Redesigning a minibinder against a SnoaL-like protein

The target is a SnoaL-like domain-containing protein from Bacteroidota.

Target sequence: MKTIKILLLGCMLLFTVQANAQDASAKLIKLMDEAATAWNKGDLDGYMALYSPKATMMMTTGRSGLASIRDLYVKYYFEDGKNKQDLNYTNYEVTMLGKDNALLTGVFILKANDKLKERKGTFSVIFTREKDGWKILHDHSG

Starting binder sequence: SSSSSSSSSGGSSAEDAANRAIAQELKQELAEKIKNGDDKISKKAFDLYMDLQAAEQNNEFEEAIKDARKFLSQ

A model of the two together, with the target as the first chain:
């Protein structure tokens, strides 16, 4: 019984180190792509589910909280309850900051359409592991 | 001439740096309009800010700078 406990603990530690580094990176990229899919359906609530309740964003007007992030998206990126442009993320890079936090960077692209030109820029987000999954804790676009 | 083309390619980084400085200044002015403007002004200023940001990614500044200057001169 005691020998089994020590062996299982050692195996769990090795497993979590390896799985956390590789699985977390792939999972974060998938979460970003799923959020873009929600955005492209006009589902802002689905997109916003990626943000922690404690999330902040560095805006041109200063650092702001979750309600201001939503208001930004409603005011400037949505019209009549629909996204003004379709969103794509590219050039993902992920750096783990220990097992429970990560820096994710990339390029956002808002596709051209009949009314608006293509828009794009760089972004960085800090992901943190919360009890219900990985969430964006901080967001800054370029 | 090919020297002019090479200088333009080599000087592209210097030219891009100058255009980036201009774009940064215009983005600061647009940010004030975003913060202080009514809905119509702030939405237009935001669109122009985003055009400058795309220009920085594409290294194609002329139209974005022109449009921002026109708006800010009003």
């Amino acid at each position: 019984m005691k020998t089994i406990k020590i062996l299982l603990l050692g195996c769990m530690l090795l497993f979590t180190v390896q799985a956390n580094a590789q699985d977390a990176s792939a999972k974060l990229i998938k979460l970003m792509d799923e959020a873009a899919t929600a955005w492209n359906k006009g589902d802002l609530d689905g997109y916003m589910a990626l943000y922690s309740p404690k999330a902040t964003m560095m805006m041109t007007t200063g650092r702001s909280g979750l309600a201001s992030i939503r208001d930004l998206y409603v005011k400037y990126y949505f019209e009549d309850g629909k996204n003004k442009q379709d969103l794509n993320y590219t050039n993902y890079e992920v750096t783990m900051l220990g097992k429970d936090n990560a820096l994710l960077t990339g390029v956002f692209i808002l596709k051209a359409n009949d009314k608006l030109k293509e828009r794009k820029g760089t972004f960085s987000v800090i992901f943190t592991r919360e009890k219900d999954g990985w969430k964006i804790l901080h967001d800054h676009s370029g | 001439s090919s020297s002019s083309s090479s200088s333009s390619s080599g000087g592209s980084s210097a030219e891009d740096a100058a255009n980036r400085a201009i774009a940064q200044e215009l983005k600061q002015e647009l940010a004030e309009k975003i913060k202080n403007g009514d809905d119509k002004i702030s939405k237009k200023a935001f669109d122009l800010y985003m055009d400058l940001q795309a220009a920085e990614q594409n290294n194609e500044f002329e139209e974005a700078i022109k449009d921002a200057r026109k708006f800010l001169s009003q």

All structures here are computed, as is every verdict on whether a change helps, harms or preserves binding; nothing was measured.

1. Binder A54, in helix 2, only grazes target E118, R119 and K120. Is complex formation predicted to be favoured or disfavoured by A54T? Strongly favoured, and this becomes the working design. T54 hydrogen-bonds to the backbone of target K120, probably anchoring the helix in a way alanine's methyl group cannot. Elsewhere, binder A31 gains contact with target T60, and binder E63 loses its salt bridge to target K117.

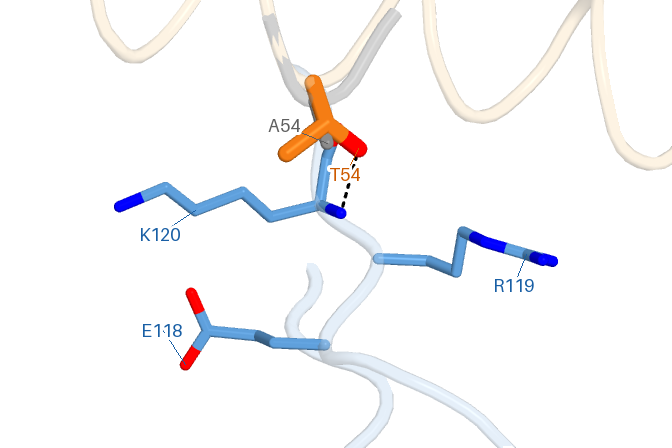
A54T beside target E118, R119 and K120, with the old side chain gray, the new one orange and target residues blue. Here and below, any dashes link polar atoms that lie close in one sampled model; the text follows the consensus of the predictions, so the two can differ.

2. In binder helix 2, K43 rests against target K75 and Y76, while D51 forms salt bridges with target K117 and R119. Is predicted binding weaker or stronger with K43P+D51Q? Much weaker. P43 barely reaches Y76, Q51 merely leans on R119, and binder D39 and S42 lose their bonds to K75. Proline may distort the helix, though the two changes are not tested separately.

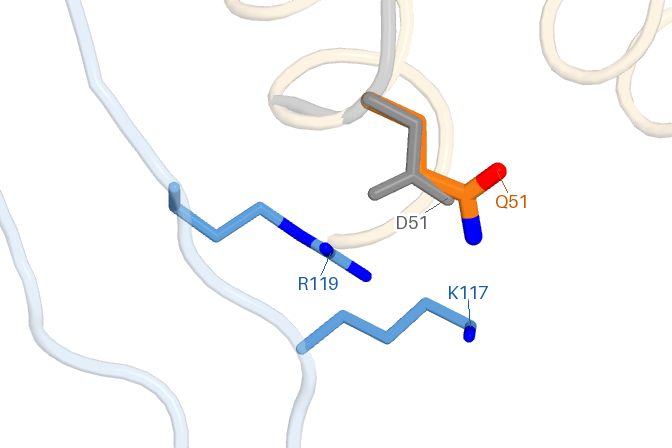
D51Q with target K117 and R119.

3. Binder K43 lies against target K75 and Y76, while E63, in helix 3, has no lasting target contact. Would K43A+E63R be expected to bind less well than the working design? Yes, less well. A43 only brushes Y76, and binder S42 loses its hydrogen bond to K75. Since R63 makes no lasting contact either, the shortened side chain at 43 is the likelier cause.

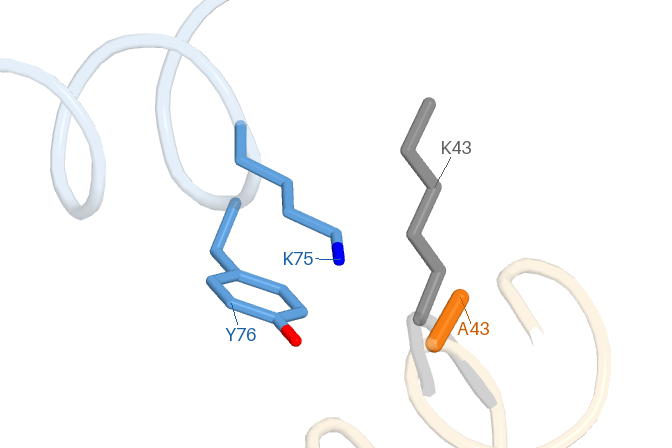
K43A with target K75 and Y76.

4. In binder helix 2, Y49 contacts target T60, and M50 contacts target F108 and R119. Would Y49L+M50Y be predicted to mature affinity? No, it erodes affinity sharply. L49 keeps the T60 contact, while Y50 hydrogen-bonds to target Y77 and touches Y77, F108, L110 and R119. Binder I34 and F46 also gain contacts, but Q53 leaves target G121. These contacts do not explain the loss; a rigid ring at 50 may fit poorly, or L49 may be responsible.

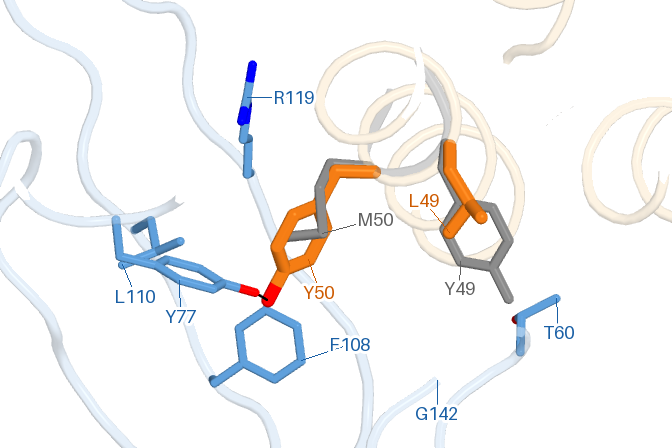
Y49L+M50Y among target T60, Y77, F108, L110 and R119.

5. Binder A31, in helix 1, sits against target loop residue T60. Is the A31F variant modelled as a tighter or a looser binder than the working design? Far looser. F31 contacts target T61 instead, and binder K35 loses its own contact with T61. The ring is probably too bulky to sit comfortably beside this loop.

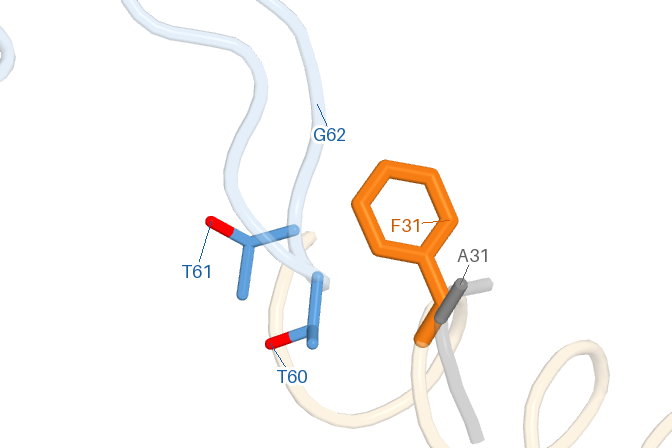
A31F beside target T60, T61 and G62.

6. Binder K43 touches target K75 and Y76, and binder Y49 touches target T60. Do the predictions favour or disfavour complex formation with K43L+Y49W? Neither, so the working design stands. Both new residues keep those contacts, although binder A31 loses T60. Leucine's ability to stand in for lysine suggests that position 43 contributes through its hydrocarbon stretch more than its charge.

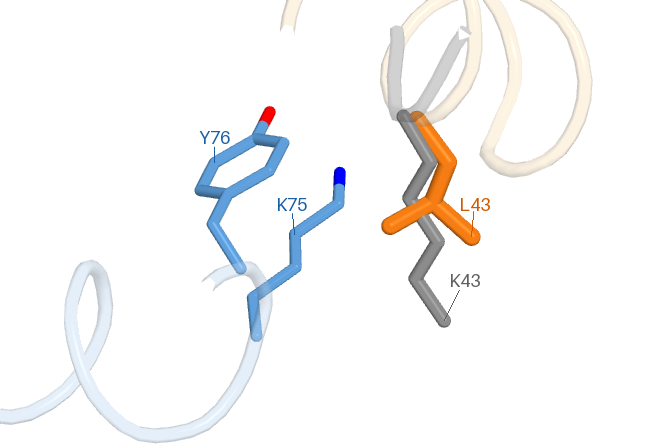
K43L with target K75 and Y76.

7. Binder F46, in helix 2, nestles against target Y76 and Y77. Is the modelled binding weaker or stronger with F46A? Far weaker, and no reliable bound arrangement emerges. Removing the ring presumably empties a central hydrophobic contact with the two tyrosines.

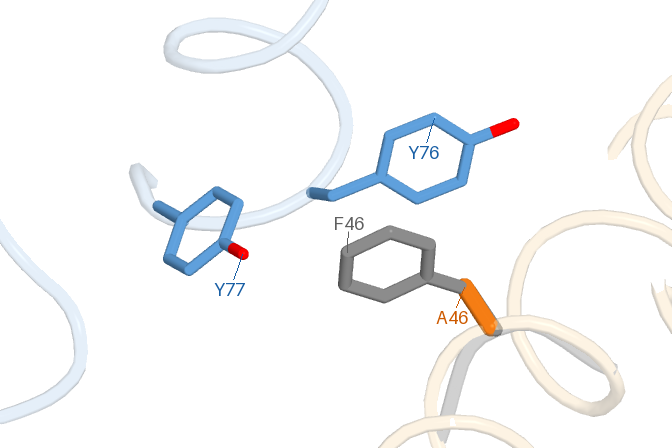
F46A laid onto the working design's pose, with target Y76 and Y77.

8. Binder Q28, in helix 1, makes no persistent target contact. Would Q28R be predicted to bind less well than the working design? No, about as well, and it is not kept. R28 does not engage the target either, so this position seems to lie outside the interface.

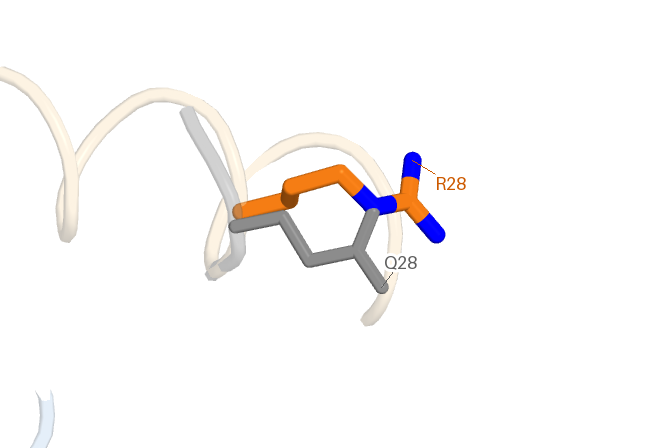
Q28R, with no target residue close enough to be drawn.

9. Binder A31 contacts target T60, and binder M50 contacts target F108 and R119. Does A31Y+M50Q count as affinity-maturing in the predictions? No, it erodes affinity. Y31 touches T60 and T61, while Q50 hydrogen-bonds to R119 but gives up F108. Binder T54 adds a backbone hydrogen bond with target K120, and Q53 leaves target G121. Bulk at 31, lost hydrophobic packing at 50, or both could be responsible.

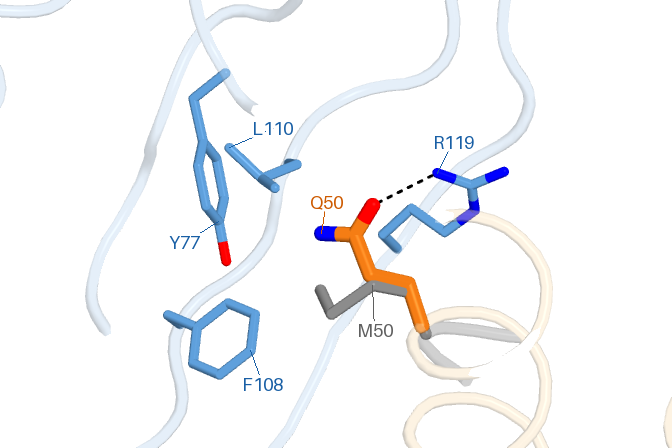
M50Q among target Y77, F108, L110 and R119.

10. Binder Q57, in helix 2, leans on target K120. Relative to the working design, is Q57H expected to bind more tightly or more loosely? Neither, and Q57 stays. H57 spreads across target K120, G121 and T122, and binder E63 regains its salt bridge to target K117. The extra contacts apparently add little.

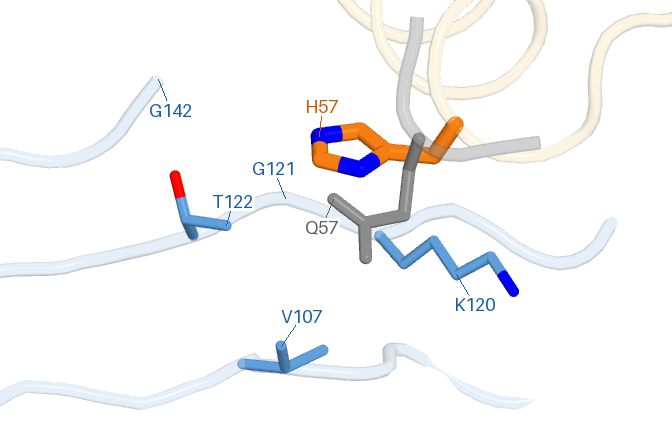
Q57H near target K120, G121 and T122.

11. Binder Y49 rests on target T60. Is complex formation computed to be favoured or disfavoured by Y49R? Favoured, and R49 joins T54 in the working design. Arginine still rests on T60, while binder Q53 loses contact with target G121. The contacts offer no clear explanation for the gain.

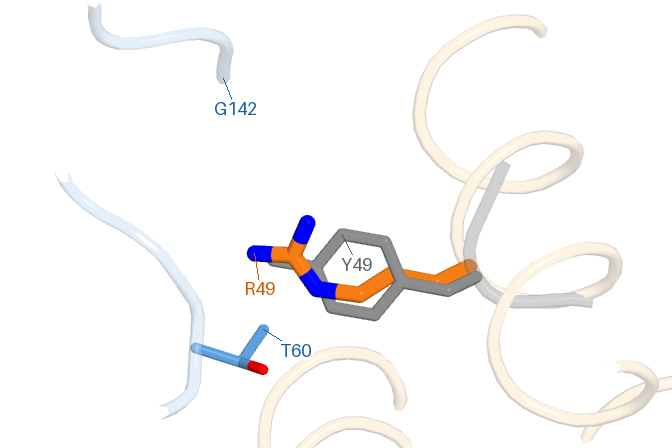
Y49R with target T60 and G142.

12. Binder N58, in helix 2, hydrogen-bonds to target K120. Does the prediction come out weaker or stronger with N58S? Neither, and N58 stays. S58 has no steady target contact, so the bond seems dispensable, perhaps because water readily replaces it.

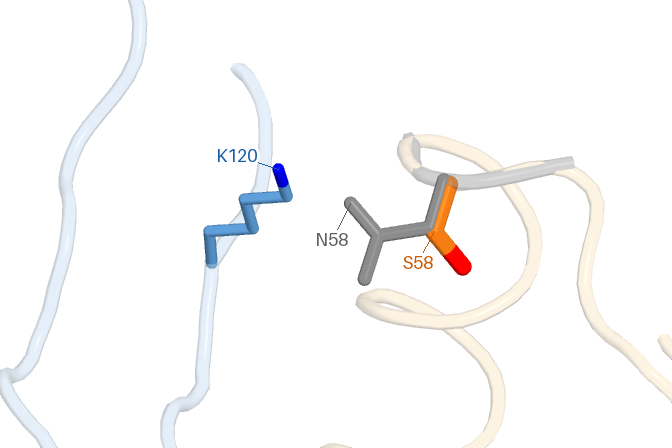
N58S with target K120.

13. In binder helix 2, D47 lies against target R119 and forms a salt bridge with it, while N58 hydrogen-bonds to target K120. Would D47Y+N58H be expected to bind less well than the working design? Yes, much less well, with no dependable model of the complex. Since the bond at 58 appears dispensable, crowding by tyrosine near R119 is plausible, but histidine could also interfere.

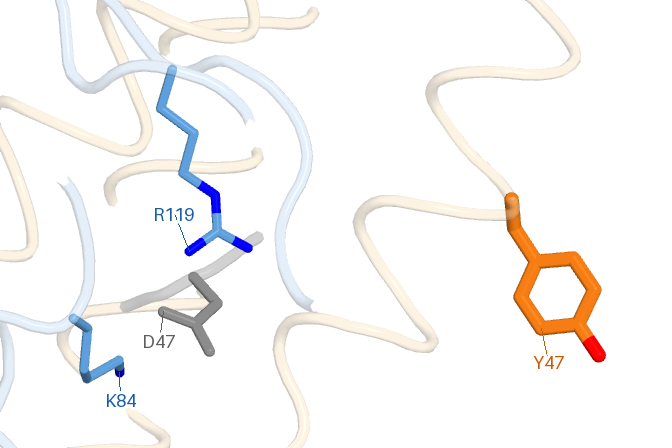
D47Y laid onto the working design's pose, with target K84 and R119.

14. Binder A31 touches target T60, and binder D51 forms salt bridges with target K117 and R119. Is A31N+D51K predicted to mature affinity? No, affinity stays about flat, and neither change is kept. N31 retains T60, and K51 lies against R119 without either salt bridge. Binder R49 gains a hydrogen bond to the backbone of target G142, binder M50 reaches target Y77, and binder D47 stops packing against R119. The salt bridges at 51 seem inessential, though the new contacts may compensate.

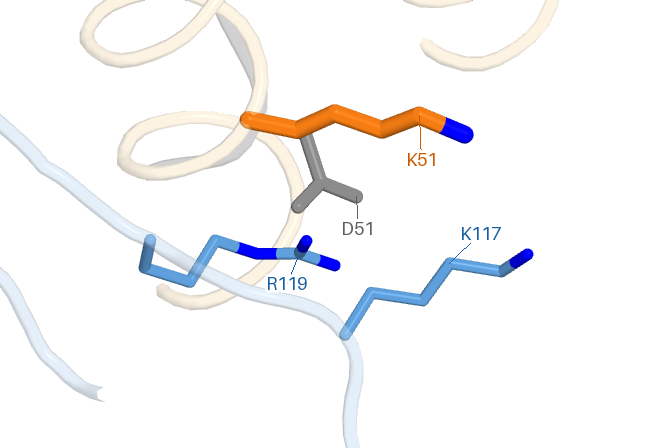
D51K with target K117 and R119.

15. Binder D47 contacts target R119 and pairs with its charge, while binder M50 touches target F108 and R119. Is D47S+M50L modelled as a tighter or a looser binder than the working design? Tighter, and both changes are carried forward. S47 hydrogen-bonds to R119, and L50 fits against target Y77 as well as F108 and R119. Binder F46 gains contact with target L72, and binder D51 packs against R119. A snugger hydrophobic patch is a plausible reason, but neither change can be credited alone.

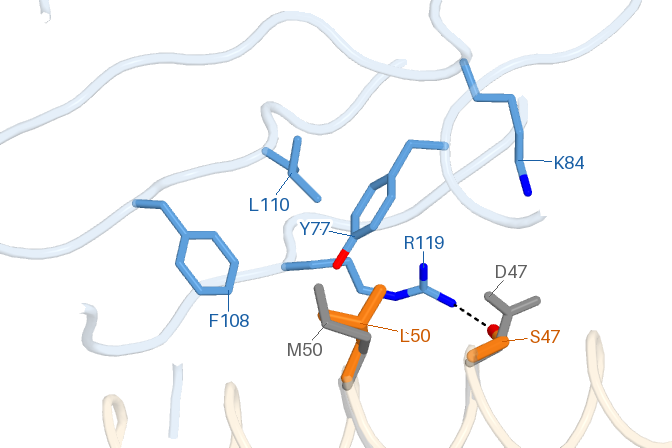
D47S+M50L among target Y77, K84, F108, L110 and R119.

16. Binder A31 touches target T60, while binder D51 lies against target R119 and forms salt bridges with K117 and R119. Is predicted complex formation favoured or disfavoured by A31Q+D51W? Strongly disfavoured, and the binder cannot be placed with confidence. Design 14 tolerates losing those salt bridges, so added bulk at either position is the likelier cause.

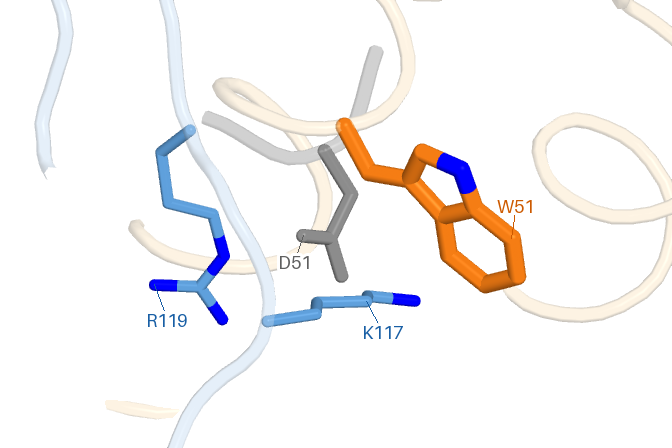
D51W laid onto the working design's pose, with target K117 and R119.

The best design overall is design 15, carrying D47S+Y49R+M50L+A54T. Its interface is modelled with confidence, and it is predicted to bind far better than the starting binder.

Final binder sequence: SSSSSSSSSGGSSAEDAANRAIAQELKQELAEKIKNGDDKISKKAFSLRLDLQTAEQNNEFEEAIKDARKFLSQ

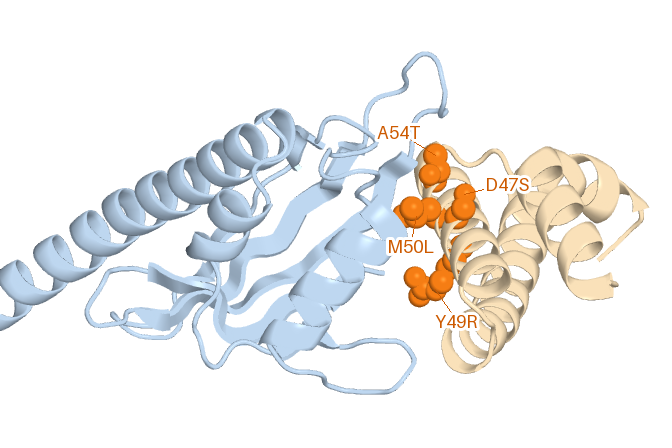
The final complex, with the target pale blue, the binder pale orange and the side chains that differ from the start as orange spheres.

The predictions favour a binder whose helix 2 carries most of the interface. At its centre, they favour the aromatic F46 against target L72, Y76 and Y77, and an aliphatic residue at 50 against target Y77, F108 and R119, with leucine doing best alongside a small, polar S47. Threonine at 54, bonding to the backbone of target K120, gives the largest predicted gain. Arginine is preferred at 49, by target T60. Binder position 43 appears to need enough hydrocarbon, as in lysine or leucine, to cover target K75 and Y76, with binder D39 and S42 bonding to K75 nearby. Position 31 suits a small residue beside target T60. The substitutions tried at binder 28, 57 and 58 make little difference on their own.

The predictions most clearly disfavour removing the ring at 46 or adding one at 31. On the weaker evidence of paired changes, they also argue against proline or alanine at 43, glutamine at 50, and large aromatics at 47, 50 or 51.